An aspartate on a short helix sat in the middle of the binding site, with a hydrophobic patch to one side and a pair of arginines to the other. It belonged to the target, an HTH LytTR-type domain-containing protein from Leyella stercorea, and the binder modelled against it was an antibody Fv. All structures and binding outcomes described here were computed rather than measured.

Target sequence, possibly a single domain of the protein: MNITLYNRDELFVVHLEFVAYFKAEDHFSRVFYINGTDVLLPFGLADICEYVYKCDDTSVAFMRVGRSLFLNLHNVSHVNLLKEKLTFVDYYGKSVSLTVSKRLLRNVVAHLKGEDAECE

Starting Fv: VH: EVQLVQSGAEVKKPGASVKVSCKASGYTFTDRSMHWVRQAPGQGLEWIGYILISFRDTTYRRKFQGRVTMTADTSTSTVYMELSSLRSEDTAVYYCARKAFDGGEFDYWGQGTLVTVSS VL: DVQVTQSPSSLSASVGDRVTITCRSSQSLYSTTGYYSLSWYLHKPGKAPQLLIYEEDSRASGVPDRFSGSGSGTDFTLTISSLQPEDFATYYCQQYQPFQWTFGQGTKVEIK

Binder residues carry H: for the heavy chain or L: for the light chain, and target residues have no prefix. Numbering is sequential along each chain and follows no antibody scheme. Each variant was built on and compared with the baseline, meaning the best design up to that point.

## Variant 1: H:S33D

In CDR-H1, H:S33 hydrogen-bonded to that central aspartate, D47, through both its backbone and its hydroxyl. For H:S33D, the predicted outcome was a large loss of affinity. The complex could not be modelled reliably, leaving no new contacts to inspect. The likely trouble was that a hydrogen-bond donor had become a carboxylate right beside D47, with E50 also nearby.

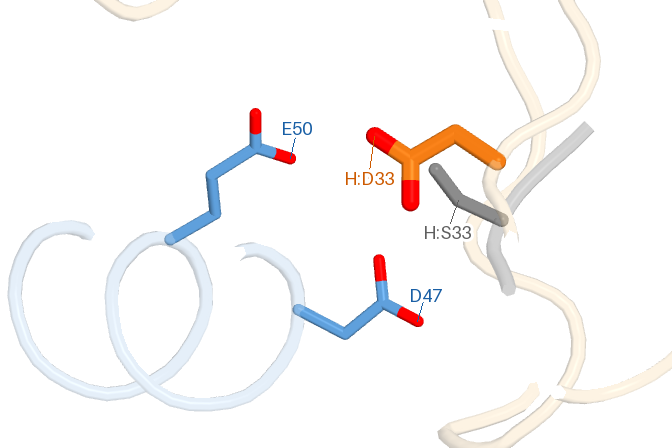
H:S33D beside D47 and E50, with the old side chain in gray, the new one in orange and target residues in blue. The close-ups each come from a single predicted structure, whose polar contacts are dashed; the discussion ignores those that don't recur across predictions.

## Variant 2: H:T58E

H:T58, in CDR-H2, made a backbone hydrogen bond to K54. After H:T58E, the binder was expected to bind much as before, and the baseline stood. The glutamate kept that bond, as one might anticipate for a main-chain interaction, but formed no salt bridge with the lysine. Nearby, H:F55 picked up a contact with F43, to no evident benefit.

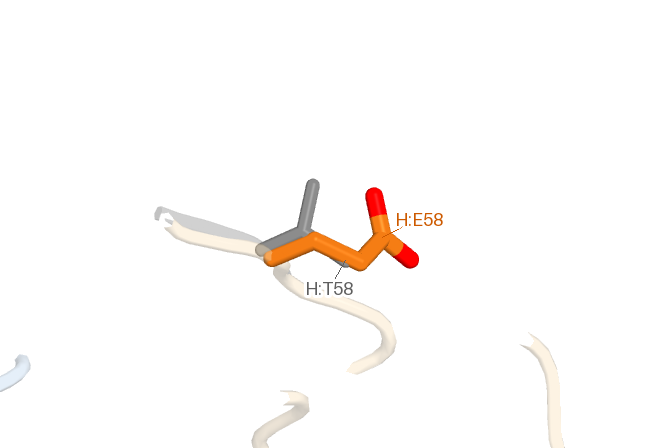
H:T58E, with no target residue close enough to be drawn.

## Variant 3: H:R56M

H:R56, also in CDR-H2, lay against the strand residue Y6 and hydrogen-bonded to it. Under H:R56M, predicted binding was essentially unaffected, and the edit was not kept. Methionine preserved the packing without the hydrogen bond, while L:Y35 lost its contact with G66. Apparently a long, uncharged side chain could cover Y6 about as well as arginine.

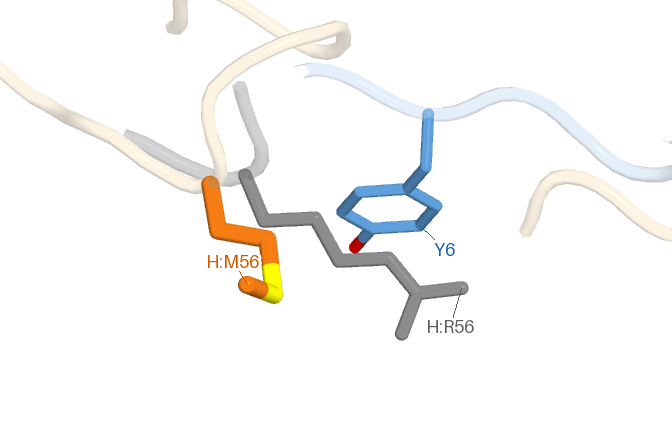
H:R56M next to the target's Y6.

## Variant 4: H:I53M

H:I53 sat between interface residues of CDR-H2 but had no persistent contact with the target itself. H:I53M was computed to be neutral for binding and was set aside. The methionine found no partner either, which probably explained the indifference. Packing of H:F55 on D47 and of L:Y35 on G66 dropped away without apparent cost.

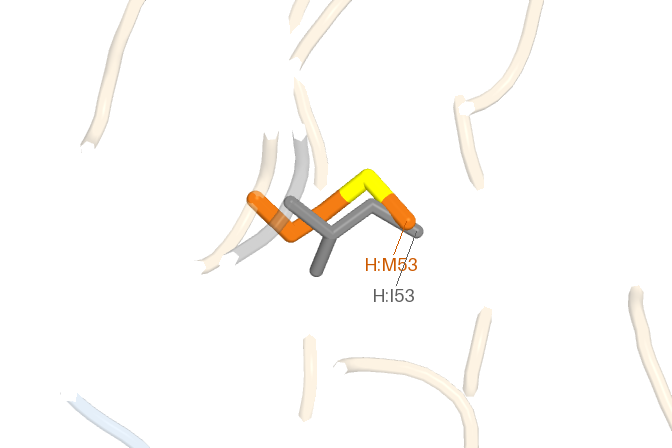
H:I53M, with no target residue within drawing distance.

## Variant 5: L:T32Q

In CDR-L1, L:T32 rested on M63 and hydrogen-bonded to the backbone of R64. The prediction for L:T32Q was no real change in affinity, so threonine stayed. The longer glutamine hydrogen-bonded to Y53 and leaned on R64 instead. The backbone bond between H:S54 and Y6 was lost, as was the packing of H:K99 on A46. It looked like an exchange of contacts of similar worth.

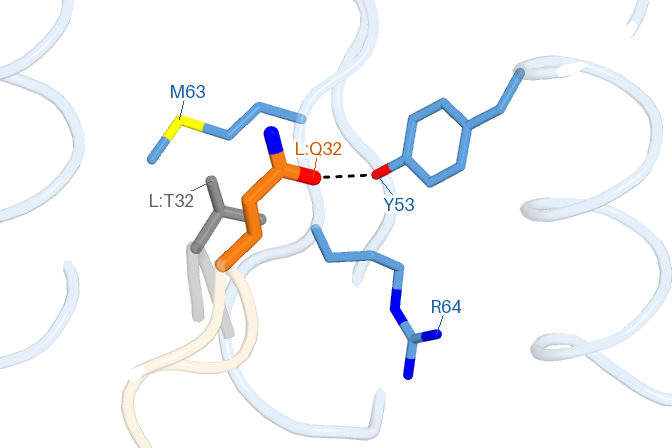
L:T32Q among the target's Y53, M63 and R64.

## Variant 6: H:R56S

This edit put a small polar residue in place of the arginine that both packed against and hydrogen-bonded to Y6. After H:R56S, modelled binding was about the same, and the baseline was retained. Serine kept a hydrogen bond to Y6 and gave up the packing, the reverse of methionine. Either kind of contact seemed sufficient, and the positive charge dispensable.

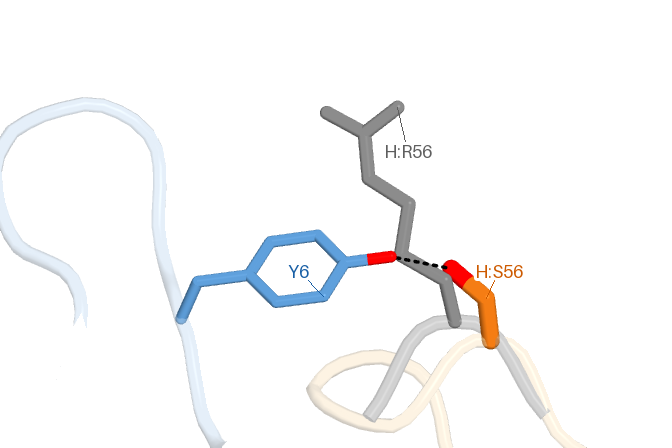
H:R56S alongside the target's Y6.

## Variant 7: H:S33Y/H:G103W

Aromatics replaced H:S33, the hydrogen-bonding partner of D47, and H:G103 of CDR-H3, which only grazed A46 and R67. Under H:S33Y/H:G103W, predicted binding was far worse. No trustworthy arrangement of the complex emerged. Large rings plausibly had no room so close to the helix, and the serine's hydroxyl was gone too, but the damage could not be assigned to either edit alone.

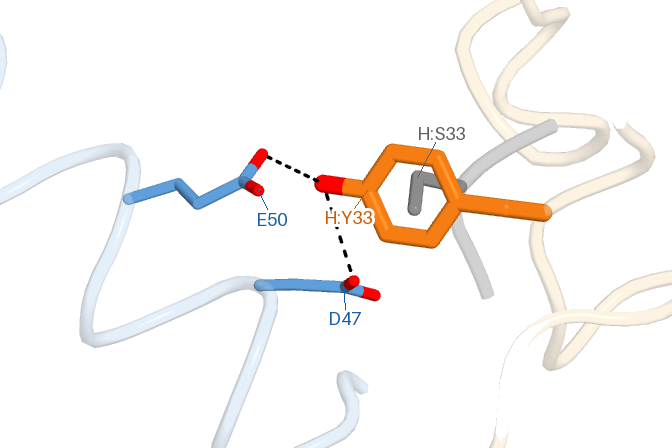
The H:S33Y edit with the target's D47 and E50.

## Variant 8: H:S33D/H:K99N

Both of these positions faced the acidic side of the helix: H:S33 bonded to D47, while H:K99 of CDR-H3 touched A46 and E50 and formed salt bridges with D47 and E50. H:S33D/H:K99N was predicted to be strongly unfavorable for binding. The binder's placement was again uncertain. Adding an acid while removing a base may have increased repulsion, but H:S33D had caused a large loss by itself, so this said little about H:K99N.

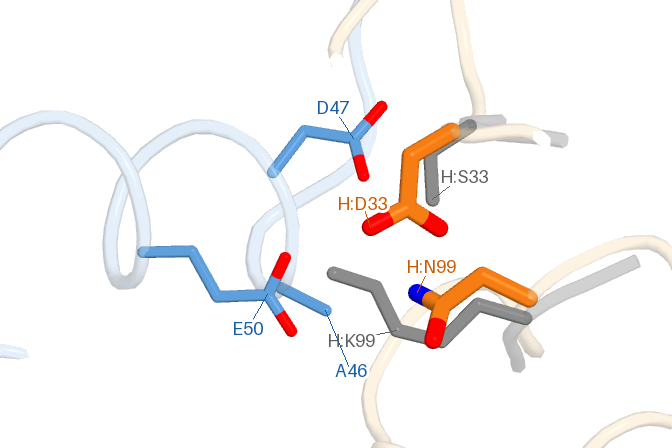
H:S33D/H:K99N with the target's A46, D47 and E50.

## Variant 9: H:F55V/H:E105R

The ring of H:F55 in CDR-H2 lay between strand and helix, against I3, L5, D47, I48 and Y51. H:E105 in CDR-H3 formed a salt bridge with R67. For H:F55V/H:E105R, the computed outcome was a large loss of affinity, leaving the starting design as the baseline. There was no dependable model of the new contacts. Valine would probably underfill the hydrophobic patch, and arginine would face a like charge at R67; either or both could have been responsible.

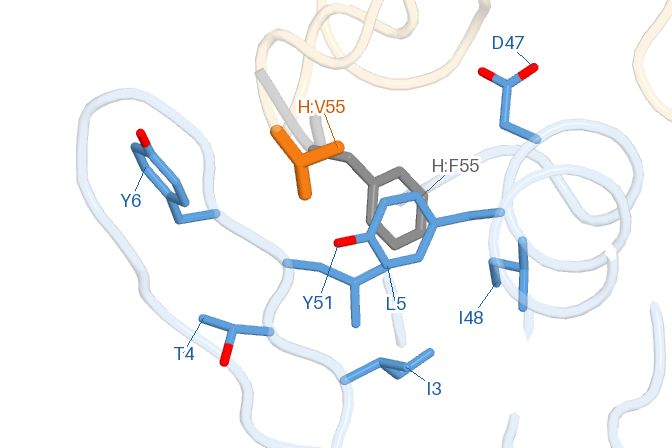
H:F55V, with the variant laid onto the earlier design's pose, amid the target's I3, T4, L5, Y6, D47, I48 and Y51.

## Variant 10: H:D31S

H:D31 in CDR-H1 met the target only through a main-chain hydrogen bond with G44, in the loop leading into the central helix. After H:D31S, the binder was predicted to bind much more tightly, and this variant became the baseline.

Serine kept the G44 bond and settled against F28 and F43. Its neighbors engaged too, with H:T28 packing on F28 and H:R32 hydrogen-bonding to H27, while H:F101 let go of F28 and F43 and H:K99 of A46. An unpaired carboxylate is costly to bury against aromatic rings, so a small neutral residue probably let CDR-H1 fit more closely.

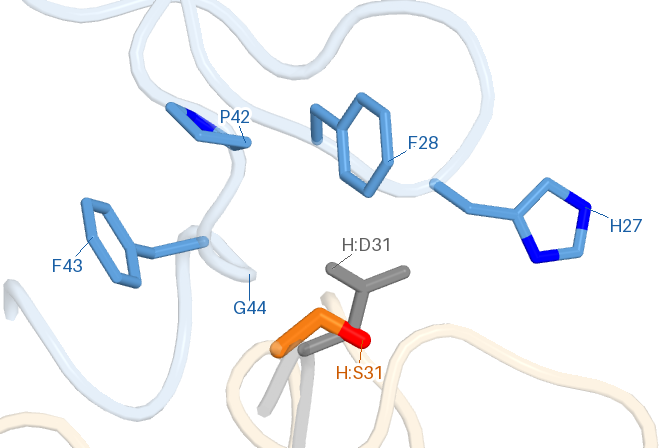
H:D31S with the target's H27, F28, P42, F43 and G44.

## Variant 11: H:S54A

In CDR-H2, H:S54 made a main-chain hydrogen bond with Y6 and rested against F43. Under H:S54A, modelled binding was better, and the edit joined H:D31S in the baseline. Alanine made the same contacts, so these did not explain the gain. One possibility was that a methyl group suited the nonpolar surroundings of F43 better than a hydroxyl that had to shed water.

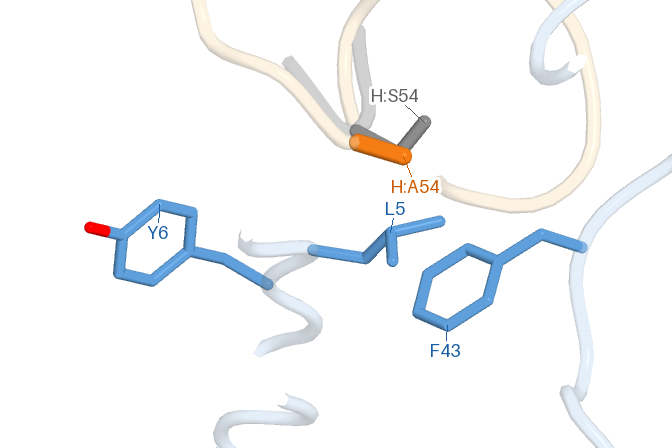
H:S54A beside the target's L5, Y6 and F43.

## Variant 12: H:T30S

In the updated baseline, H:T30 of CDR-H1 touched N7 and F43. H:T30S was neutral for predicted binding and was not carried forward. Serine stayed on N7 but no longer reached F43, suggesting that the threonine's extra methyl group contributed little.

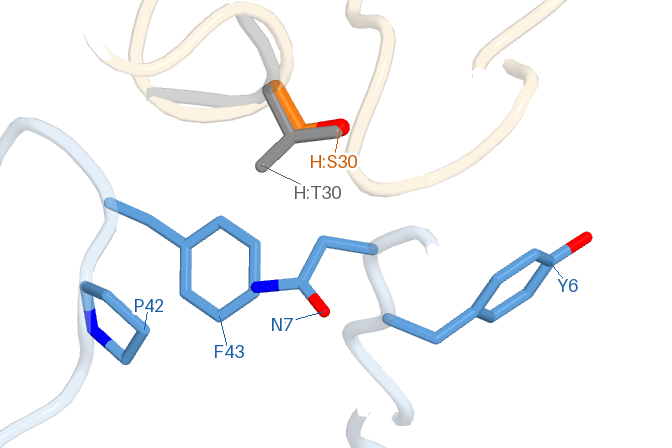
H:T30S near the target's Y6, N7, P42 and F43.

## Variant 13: H:R56V

By this stage H:R56 still lay against Y6, though without its earlier hydrogen bond. The predicted result of H:R56V was a loss of affinity, so arginine remained. Valine scarcely reached the tyrosine. Short and branched, it presumably could supply neither the packing of methionine nor the hydrogen bond of serine, although those had been tried on an earlier baseline.

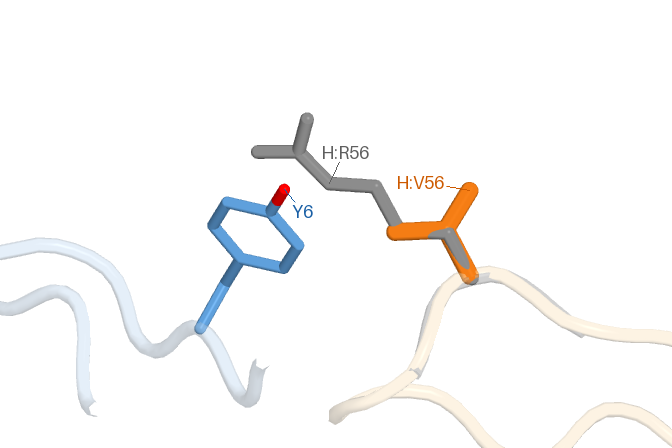
H:R56V and the target's Y6.

## Variant 14: H:K99G/L:G34Y

H:K99 still formed salt bridges with D47 and E50, while L:G34 in CDR-L1 only brushed R103. After H:K99G/L:G34Y, the binder was expected to bind tighter, and both edits entered the baseline.

H:G99 had no lasting contact with the target, whereas L:Y34 packed against Y53 on the helix. H:Y50 and H:L52 gained contacts with E50, L:T32 left M63 and R64 for N107, and H:S31 lost F43. The tyrosine may have added useful aromatic surface, and removing the lysine may have let other residues close around E50. Neither edit was tried alone, so the credit could not be divided.

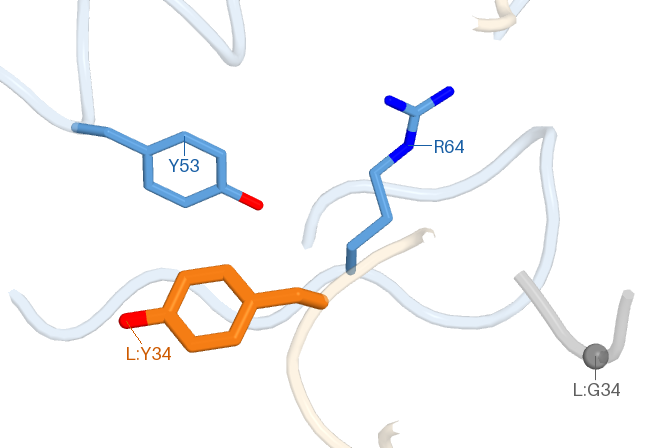
L:G34Y, with the old binder laid onto the new pose, beside the target's Y53 and R64.

## The resulting design and the target's preferences

The best design overall was variant 14, carrying H:D31S/H:S54A/H:K99G/L:G34Y. Its predicted binding was far better than that of the starting Fv, and its interface was modelled with confidence.

Final Fv: VH: EVQLVQSGAEVKKPGASVKVSCKASGYTFTSRSMHWVRQAPGQGLEWIGYILIAFRDTTYRRKFQGRVTMTADTSTSTVYMELSSLRSEDTAVYYCARGAFDGGEFDYWGQGTLVTVSS VL: DVQVTQSPSSLSASVGDRVTITCRSSQSLYSTTYYYSLSWYLHKPGKAPQLLIYEEDSRASGVPDRFSGSGSGTDFTLTISSLQPEDFATYYCQQYQPFQWTFGQGTKVEIK

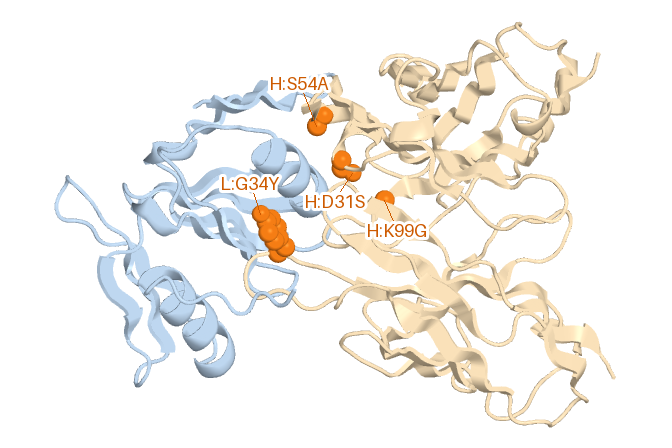
The whole final complex, with the target in pale blue, the binder in pale orange and side chains that differ from the start as orange spheres.

At the center of the site, the predictions favored a small hydrogen-bond donor at H:33, facing D47. Beside it, H:L52 lay along the helix and the aromatic H:F55 filled the patch formed by I3, L5, I48 and Y51. Acidic side chains met the basic flanks, H:D57 at K54 and H:D102 and H:E105 at R67, while the backbone of H:F101 bonded to L45 and A46. The case for these surrounding residues rested mainly on their modelled contacts, since none was edited alone.

Near F28 and F43, the predictions favored small, uncharged residues that kept their backbone bonds: serine at H:31 and alanine at H:54. H:56 seemed to need a side chain able to engage Y6, by either packing or hydrogen bonding. Tyrosine at L:34 against Y53 was favored together with glycine at H:99, even at the price of the lysine's salt bridges. The substitutions tried at H:30, H:53, H:58 and L:32 made little difference.

The predictions argued against aspartate at H:31 or H:33, valine at H:56, bulky aromatics at H:33 and H:103 together, and shrinking H:F55 while reversing the charge that faced R67.